# Fitting an antibody to a Veillonella phage repressor

This site poses a mixed chemical problem: small alanine and serine side chains lie among charged ones on its helices, while an adjoining loop exposes backbone. A binder has to cover the nonpolar patches without stranding the polar groups. The target is a phage repressor protein from Veillonella, possibly a single domain of it, and the binder is an antibody Fv.

Target: MDVQALKAKILSCGYNIVEFSDRVGIDRSTFYRRLDKDGNNFTIEEALRIKAVLSLTDSEAYSIFLSK

Starting design: VH: QVQLQESGPGLVKPSETLSLTCTVSGGSITENNNTWGWIRQPPGKGLEWIGSIYSNLRINYNPSLKSRVTISVDTSKNQFSLKMNSMTAADTAVYYCARFRFTYYYDGDNYNYLYEAYWGQGTLVTVSS VL: QSALTQPPSVSGAPGQRVAISCTGSSANIGAGYDVHWYQQLPRTAPKLLIYGNNKRPSGVPDRFSGSQSGTSASLVITGLQPEDEADYFCQSVDDNPVRYVFGTGTKVTVL

Modelled complex:
């Protein structure tokens, strides 16, 4: 996934990583671990929660989560 | 194209409140993916971020200024504003409003993002007795 | 105050290469937050020159390039031209709390 784009989108909504992890209900250490694995370990449920909180379009979600 | 114009007094007395307004034209302040910021630059010095308001209406302030700064938005006028209390000579600066935006696009092979930054021309605010 | 340190000035002759460092910390660049670069011509507002560490907006010549490694970033200008004489600022984000931070600024002089 595109970790840089995800971080950019989180910031564009006024969150840092800690605030955002709380907002989506993902433990902060778990969230950082997901990012450190190039985001490859996010579950579908986690990605859907991120999509909902960031109001991602389907195209944005594809670019972030399914890009190489 | 989006344009930003700062307006407000150029001279403020010590201890008084600065009030500035940024008028946005060529686009709506409520569009998604926008960050609306206030930044200042003392003459001959660097840039200092004051605060920003986001499309989801969250506001972040520079912690060093937070106690005396308020940012607000008037969507009916397509404007956002800065108030800064207790002005001193150290607050003399050019004040900018700015729009920062992420846009996703397809380049024929991949989805990408674009970052854009549009700044107003700035307004000099002098704090003097 | 700025959290990002830049050299106050660099200089080069026309055609030369100059590099501007932007030194941050584990709280900003080292936390993986993007670095953006601005060019500021005299008496004008800053203009976006590089975004997302290494991406150029439309209309920015390819002689400008950016990079990031560790807690630092760099702007490189190759083929230096007289119109490149300006101030250059890097910008990133601190993450606790969210704070947009600018570099101290670098004046580029073309000799």
């Amino acid at each position: 996934m595109d970790v840089q784009a995800l971080k950019a989108k989180i910031l564009s909504c006024g969150y840092n990583i800690v605030e955002f992890s709380d907002r989506v209900g993902i433990d902060r250490s778990t969230f950082y671990r997901r990012l450190d694995k190039d985001g490859n370990n996010f579950t579908i449920e986690e990605a859907l929660r991120i999509k909902a909180v960031l109001s991602l379009t389907d195209s944005e979600a594809y670019s972030i989560f399914l890009s190489k | 194209q989006v344009q930003l114009q700062e307006s407000g007094p150029g001279l403020v007395k010590p201890s008084e409140t600065l009030s500035l307004t940024c008028t946005v034209s060529g686009g709506s302040i409520t569009e998604n993916n926008n960050t609306w910021g206030w930044i200042r630059q003392p003459p001959g010095k660097g840039l200092e971020w004051i605060g920003s308001i986001y499309s989801n209406l969250r506001i972040n302030y520079n912690p060093s200024l937070k106690s005396r700064v308020t940012i607000s938005v008037d969507t009916s006028k397509n404007q956002f504003s800065l108030k800064m209390n207790s002005m001193t000579a150290a607050d003399t600066a050019v004040y900018y409003c700015a729009r920062f935006r992420f846009t996703y696009y397809y380049d024929g092979d991949n989805y990408n993002y674009l970052y854009e930054a549009y700044w107003g021309q700035g307004t000099l605010v002098t704090v003097s007795s | 105050q700025s959290a990002l340190t830049q050299p106050p000035s660099v200089s080069g002759a026309p055609g030369q290469r100059v590099a501007i460092s932007c030194t941050g910390s584990s709280a900003n660049i080292g936390a993986g937050y993007d670095v953006h670069w601005y060019q500021q011509l005299p008496r004008t507002a800053p203009k976006l020159l590089i975004y997302g560490n290494n991406k150029r907006p439309s209309g920015v010549p390819d002689r400008f390039s950016g990079s990031q490694s560790g807690t630092s970033a760099s702007l490189v200008i190759t083929g230096l031209q007289p119109e490149d004489e300006a101030d250059y600022f890097c910008q990133s984000v601190d993450d606790n709390p969210v704070r947009y931070v600018f570099g101290t600024g670098t004046k580029v002089t073309v000799l």

Every structure and binding outcome here is computed rather than measured. H: and L: mark the binder's heavy and light chains, each numbered sequentially, and unprefixed residues belong to the target. Each round modifies the parent, the best design so far.

## Round 1: H:T35L, H:Y54P and H:R58Y

H:Thr35 in CDR-H1 grazes Ser12. In CDR-H2, H:Tyr54 lies against Ser12, Cys13 and Gly14, where a helix runs into a loop. H:Arg58 hydrogen-bonds to the Gly14 backbone, rests on Tyr15 and forms a salt bridge with Glu19.

Introducing these substitutions sharply decreases predicted affinity, and the parent stays. No reliable pose emerges. Losing the ring or the charge could be responsible, but the three effects cannot be separated.

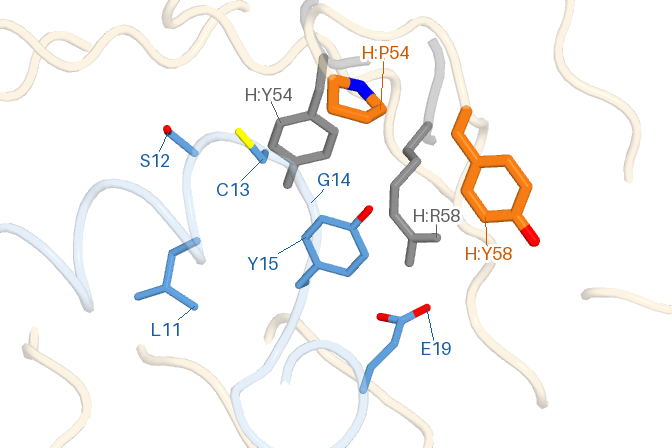
H:Y54P and H:R58Y near Ser12, Gly14 and Glu19, with old side chains gray, new ones orange and target residues blue. These views use one predicted model apiece and draw its polar contacts as dashes; the discussion ignores those that don't recur across predictions.

## Round 2: H:Y54F, H:R58L and L:G32D

The same two CDR-H2 residues change, along with L:Gly32 in CDR-L1, which brushes Lys7.

Predicted binding worsens, so none is kept. H:Phe54 still covers Cys13 and Gly14, but H:Leu58 reaches only Gly14. A salt bridge from L:Asp32 to Lys7 and hydrogen bonds from H:Ser55 to Ser12 appear, yet apparently do not offset the losses, which include the Glu19 pairing.

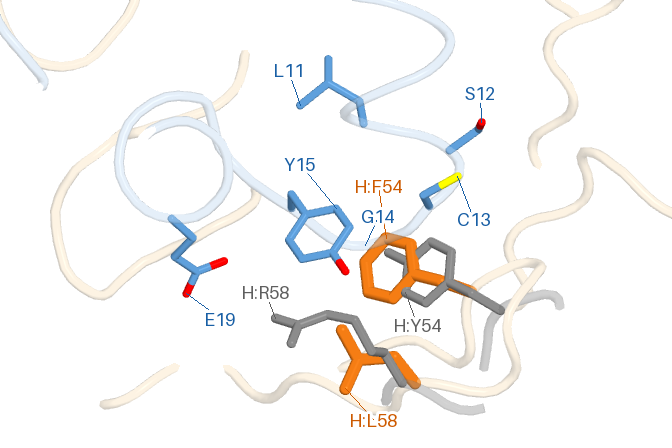
H:Y54F and H:R58L beside Cys13, Gly14, Tyr15 and Glu19.

## Round 3: H:Y54L and H:N56I

H:Tyr54 covers the helix end, and neighboring H:Asn56 hydrogen-bonds to the Cys13 backbone.

Carrying both substitutions, the binder is expected to attach far less firmly, and they are dropped. The complex cannot be modelled with confidence. Isoleucine's side chain offers no hydrogen bond and leucine no flat face, so either may contribute.

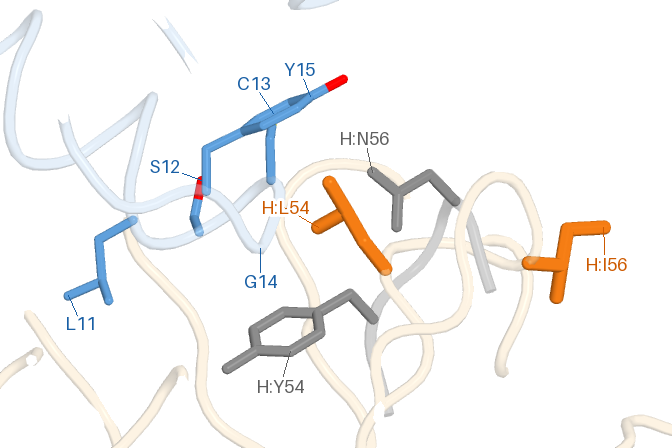
H:Y54L and H:N56I near Ser12, Cys13 and Gly14.

## Round 4: H:Y111F

H:Tyr111 in CDR-H3 sits against Tyr62 and Ser63.

The modelled interaction is essentially unaffected, and the parent remains. Phenylalanine keeps both contacts, suggesting that the hydroxyl adds little. Nearby, H:Tyr104 gains a hydrogen bond to the Ala5 backbone without evident benefit.

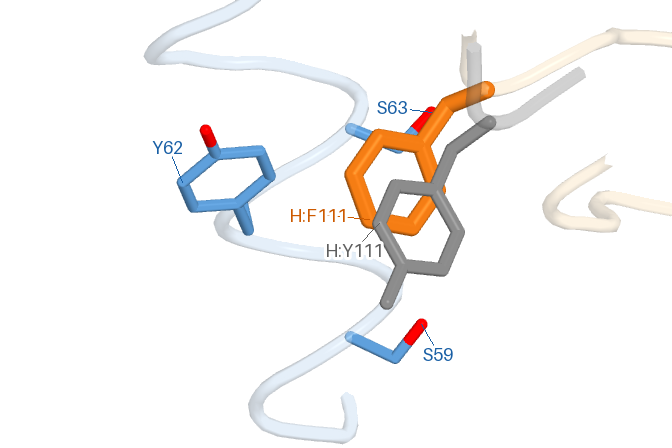
H:Y111F beside Tyr62 and Ser63.

## Round 5: H:Y54K

This time the ring over Ser12, Cys13 and Gly14 is the only thing replaced.

Introducing H:Y54K greatly decreases predicted affinity, and it is discarded. There is no dependable pose, as with proline and leucine here, whereas phenylalanine retained one. This uncharged patch probably suits a flat ring better than a flexible, charged chain.

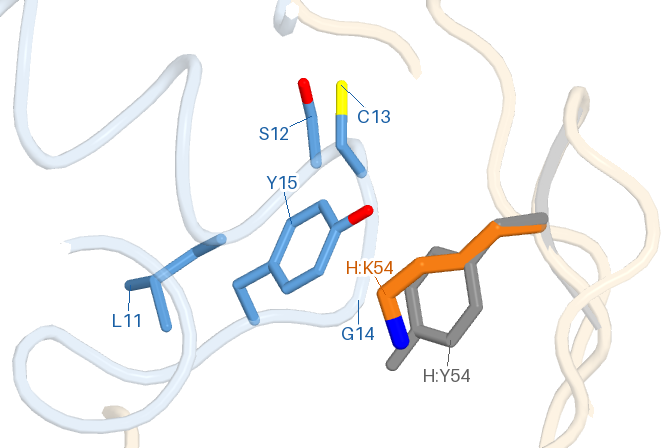
H:Y54K laid onto the parent's pose, near Ser12, Cys13 and Gly14.

## Round 6: H:R58F and H:Y111W

H:Arg58 engages Gly14, Tyr15 and Glu19, while H:Tyr111 contacts Tyr62 and Ser63.

Computed binding worsens greatly, leaving the parent in place. No trustworthy pose results. Phenylalanine cannot reproduce arginine's salt bridge or hydrogen bond, a plausible cost in every replacement of H:Arg58 so far, though tryptophan's bulk may also interfere.

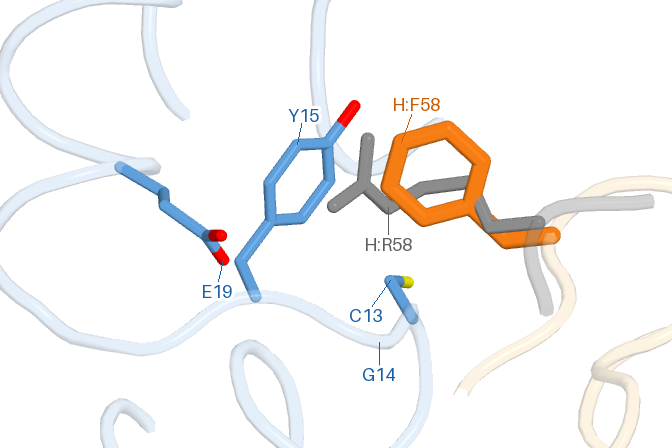
H:R58F laid onto the parent's pose, near Gly14, Tyr15 and Glu19.

## Round 7: H:Y104V

H:Tyr104 in CDR-H3 leans on the helical residues Glu60, Ser63 and Ile64.

Carrying H:Y104V, the binder is predicted to attach more firmly, and this variant becomes the parent. Of those partners, valine keeps only Glu60. Contacts alone do not explain the gain, but a compact side chain may let the loop settle more easily against the helix.

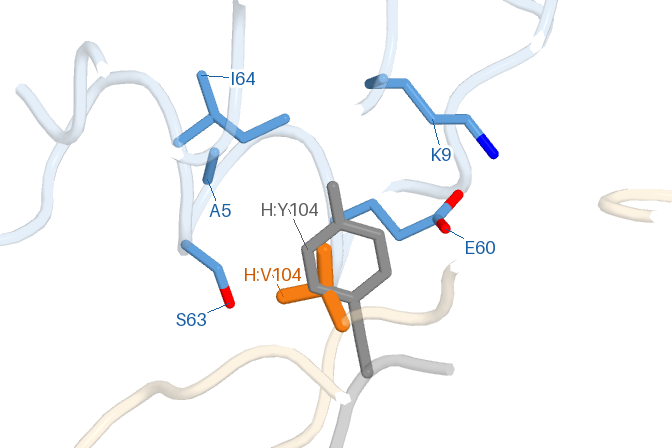
H:Y104V among Ala5, Lys9, Glu60, Ser63 and Ile64.

## Round 8: H:F102L, H:Y105I and L:D94E

In the new parent, H:Phe102 covers Ala5, Ala8 and Lys9. Neither H:Tyr105 nor L:Asp94 in CDR-L3 has a steady partner.

The predicted interaction benefits, and all three carry forward. H:Leu102 contacts Ala8, Lys9 and Ser12, H:Ile105 skims Ser63, and L:Glu94 makes no lasting contact. L:Asp95 gains packing against Asn16, while L:Val98 leaves Tyr15. Leucine may fit the helix face better, although its share of the gain is not isolated.

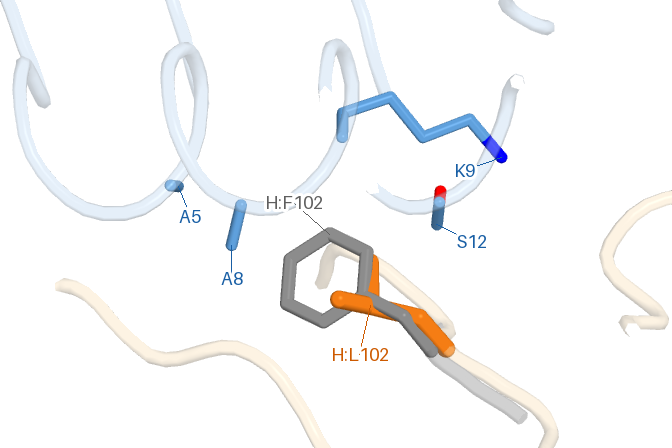
H:F102L alongside Ala5, Ala8, Lys9 and Ser12.

## Round 9: H:G108S and H:Y111R

H:Gly108 in CDR-H3 has no steady target contact, and by now neither does H:Tyr111.

Introducing the pair increases predicted affinity, giving a new parent. Neither new residue consistently touches the target, so contacts leave the result unexplained. An effect on loop shape is possible.

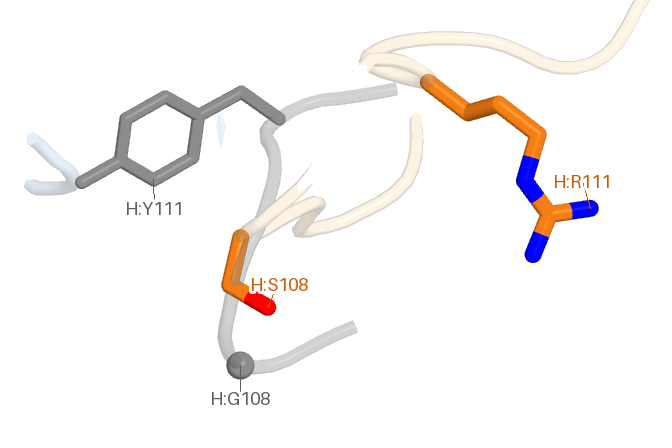
H:Y111R and H:G108S, with the old binder laid onto the new pose and no target residue close enough to draw.

## Round 10: H:Y106I and H:N112Y

H:Tyr106 now packs against Tyr62 and Ser67 and makes a backbone hydrogen bond with Ser63. H:Asn112 hydrogen-bonds to Asp2 and Gln4 and lies against Asp2 and Ala5.

Modelled binding worsens, and the parent stands. H:Ile106 touches Tyr62 and Ser63 but loses Ser67 and the hydrogen bond, while H:Tyr112 merely grazes Asp2. The missing polar contacts are a likely cause, with a small amide seemingly better suited to the target's N-terminus.

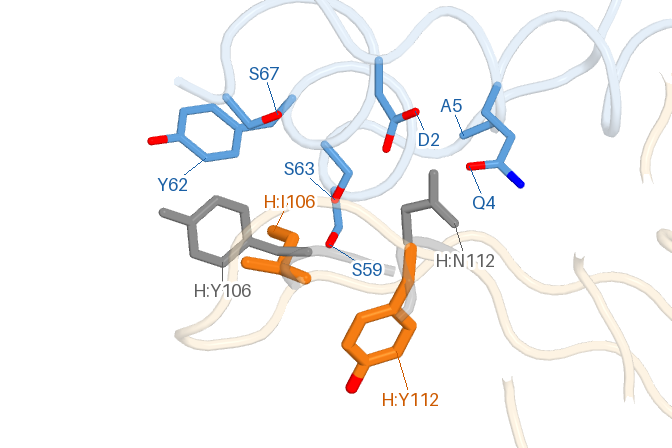
H:Y106I and H:N112Y with Asp2, Gln4, Tyr62, Ser63 and Ser67.

## Round 11: H:I105G

H:Ile105 makes only glancing contact with Ser63.

Carrying H:I105G, the binder is expected to attach about as firmly, and the parent is retained. Glycine also skims Ser63. H:Tyr106 trades its Ser63 hydrogen bond and Ser67 contact for a hydrogen bond to Asp2, and H:Val104 loses its backbone bond to Glu60. The loop seems able to rearrange at little cost.

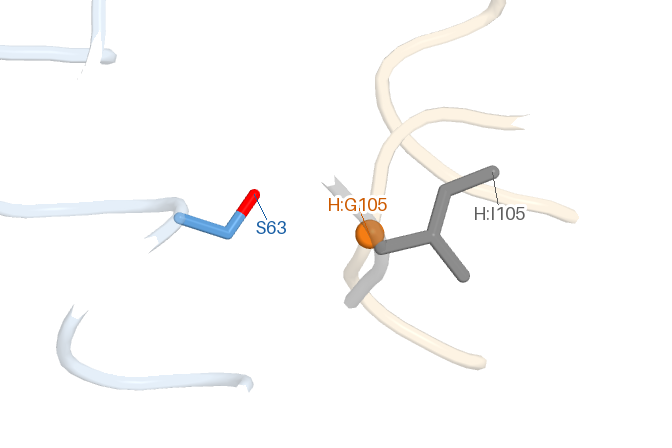
H:I105G next to Ser63.

## Round 12: H:I105L

The same isoleucine, at the edge of Ser63, gives way to its isomer.

The computed interaction is largely unaffected, so isoleucine stays. H:Leu105 makes a backbone hydrogen bond with Ser63, while H:Tyr106 loses Ser67. Together with the glycine result, this suggests that side-chain size matters little here.

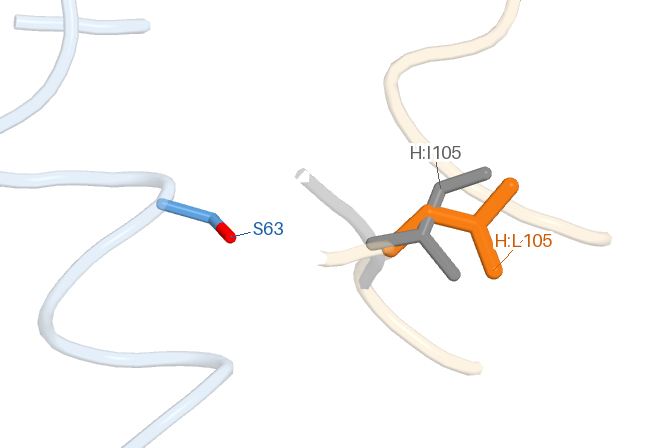
H:I105L next to Ser63.

## Round 13: H:L102I, H:Y106F and L:D95R

H:Leu102 covers Ala8, Lys9 and Ser12. H:Tyr106 engages Tyr62, Ser63 and Ser67, and L:Asp95 rests on Asn16.

Introducing this set sharply decreases predicted affinity, and it is not adopted. H:Ile102 loses Lys9, H:Phe106 loses Tyr62, and L:Arg95 finds no steady partner. L:Ala31 also loses its backbone hydrogen bond with Lys7. Loosening across both chains may explain the drop, but no single substitution can be blamed.

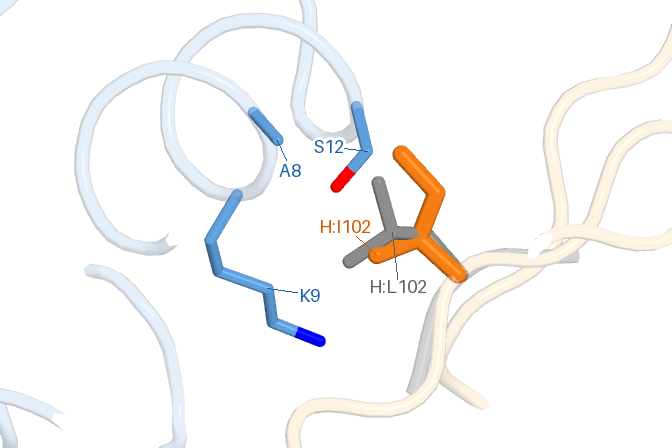
H:L102I against Ala8, Lys9 and Ser12.

## Round 14: H:L102F and L:D34N

H:Leu102 spans Ala8, Lys9 and Ser12, while L:Asp34 in CDR-L1 packs against Gln4 and hydrogen-bonds to it.

Predicted binding worsens, and the parent is unchanged. H:Phe102 keeps Ala8 and Lys9 and adds a backbone hydrogen bond with Lys9, but loses Ser12. L:Asn34 only brushes Gln4, and H:Asn112 loses its bond to Gln4 too. Weaker anchoring of this glutamine is a plausible cause, though the restored ring may contribute.

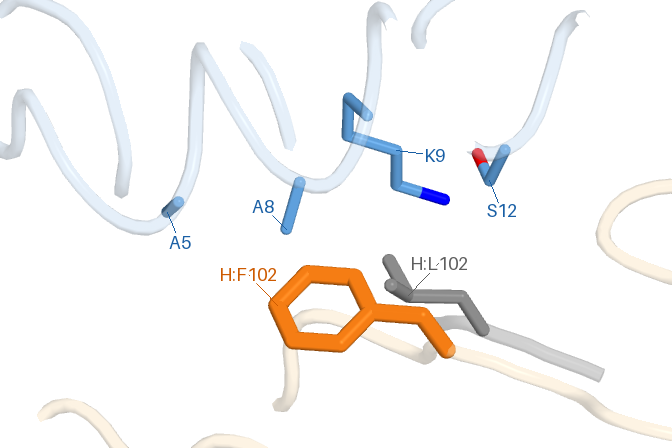
H:L102F near Ala5, Ala8, Lys9 and Ser12.

## Round 15: H:Y54F, H:N60T and H:Y113V

H:Tyr54 covers Ser12 through Gly14, H:Asn60 in CDR-H2 hydrogen-bonds to the Gly14 backbone, and H:Tyr113 in CDR-H3 lies on Gln4 and Ala8.

Carrying all three, the binder is predicted to attach far less firmly, and they are set aside. H:Phe54 preserves the packing, but H:Thr60 just grazes Gly14 and H:Val113 touches only Ala5. H:Asn112 and L:Asp34 also lose contacts with Gln4. The shorter side chains probably cannot reach their former partners, although a role for the missing hydroxyl on H:Phe54 is not excluded.

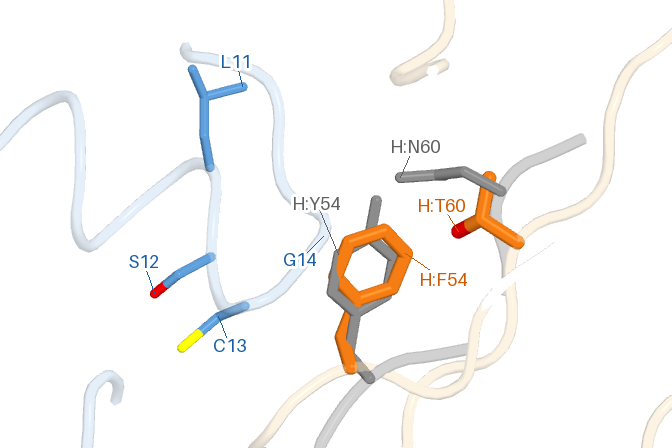
H:Y54F and H:N60T near Leu11, Ser12, Cys13 and Gly14.

## The resulting design

The best design comes from round 9 and carries H:F102L, H:Y104V, H:Y105I, H:G108S, H:Y111R and L:D94E. Its predicted binding is far better than the starting design's, with a confidently modelled interface.

Final design: VH: QVQLQESGPGLVKPSETLSLTCTVSGGSITENNNTWGWIRQPPGKGLEWIGSIYSNLRINYNPSLKSRVTISVDTSKNQFSLKMNSMTAADTAVYYCARFRLTVIYDSDNRNYLYEAYWGQGTLVTVSS VL: QSALTQPPSVSGAPGQRVAISCTGSSANIGAGYDVHWYQQLPRTAPKLLIYGNNKRPSGVPDRFSGSQSGTSASLVITGLQPEDEADYFCQSVEDNPVRYVFGTGTKVTVL

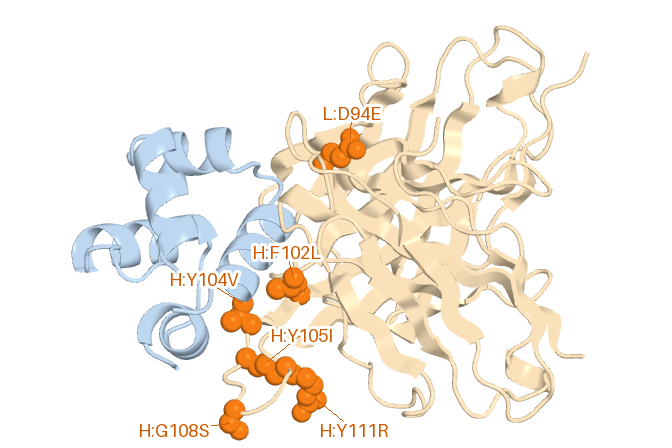
The whole final complex, with the target pale blue, the binder pale orange and side chains that differ from the start as orange spheres.

## What the predictions favor

Around Ser12 to Glu19, the predictions favor an aromatic ring at H:Tyr54, amides that bond to target backbone at H:Asn56 and H:Asn60, and the long, positive H:Arg58 opposite Glu19. Around Gln4, they favor hydrogen bonds from H:Asn112 and L:Asp34, with packing from H:Tyr113. Only the H:Tyr54 preference is tested alone.

Against the helices, they favor modest aliphatic side chains: H:Leu102 over Ala8, Lys9 and Ser12, and especially H:Val104, which ends up among Ala5, Lys9, Glu60 and Ile64. H:Tyr106 covers Tyr62 and Ser67, L:Val93 and L:Val98 cover Leu11, and H:Ile105 tolerates change.

The predictions argue against lysine in place of H:Tyr54, a return to tyrosine at H:Val104, and combinations that trade the polar contacts at Gln4, Cys13, Gly14 or Glu19 for hydrophobic bulk.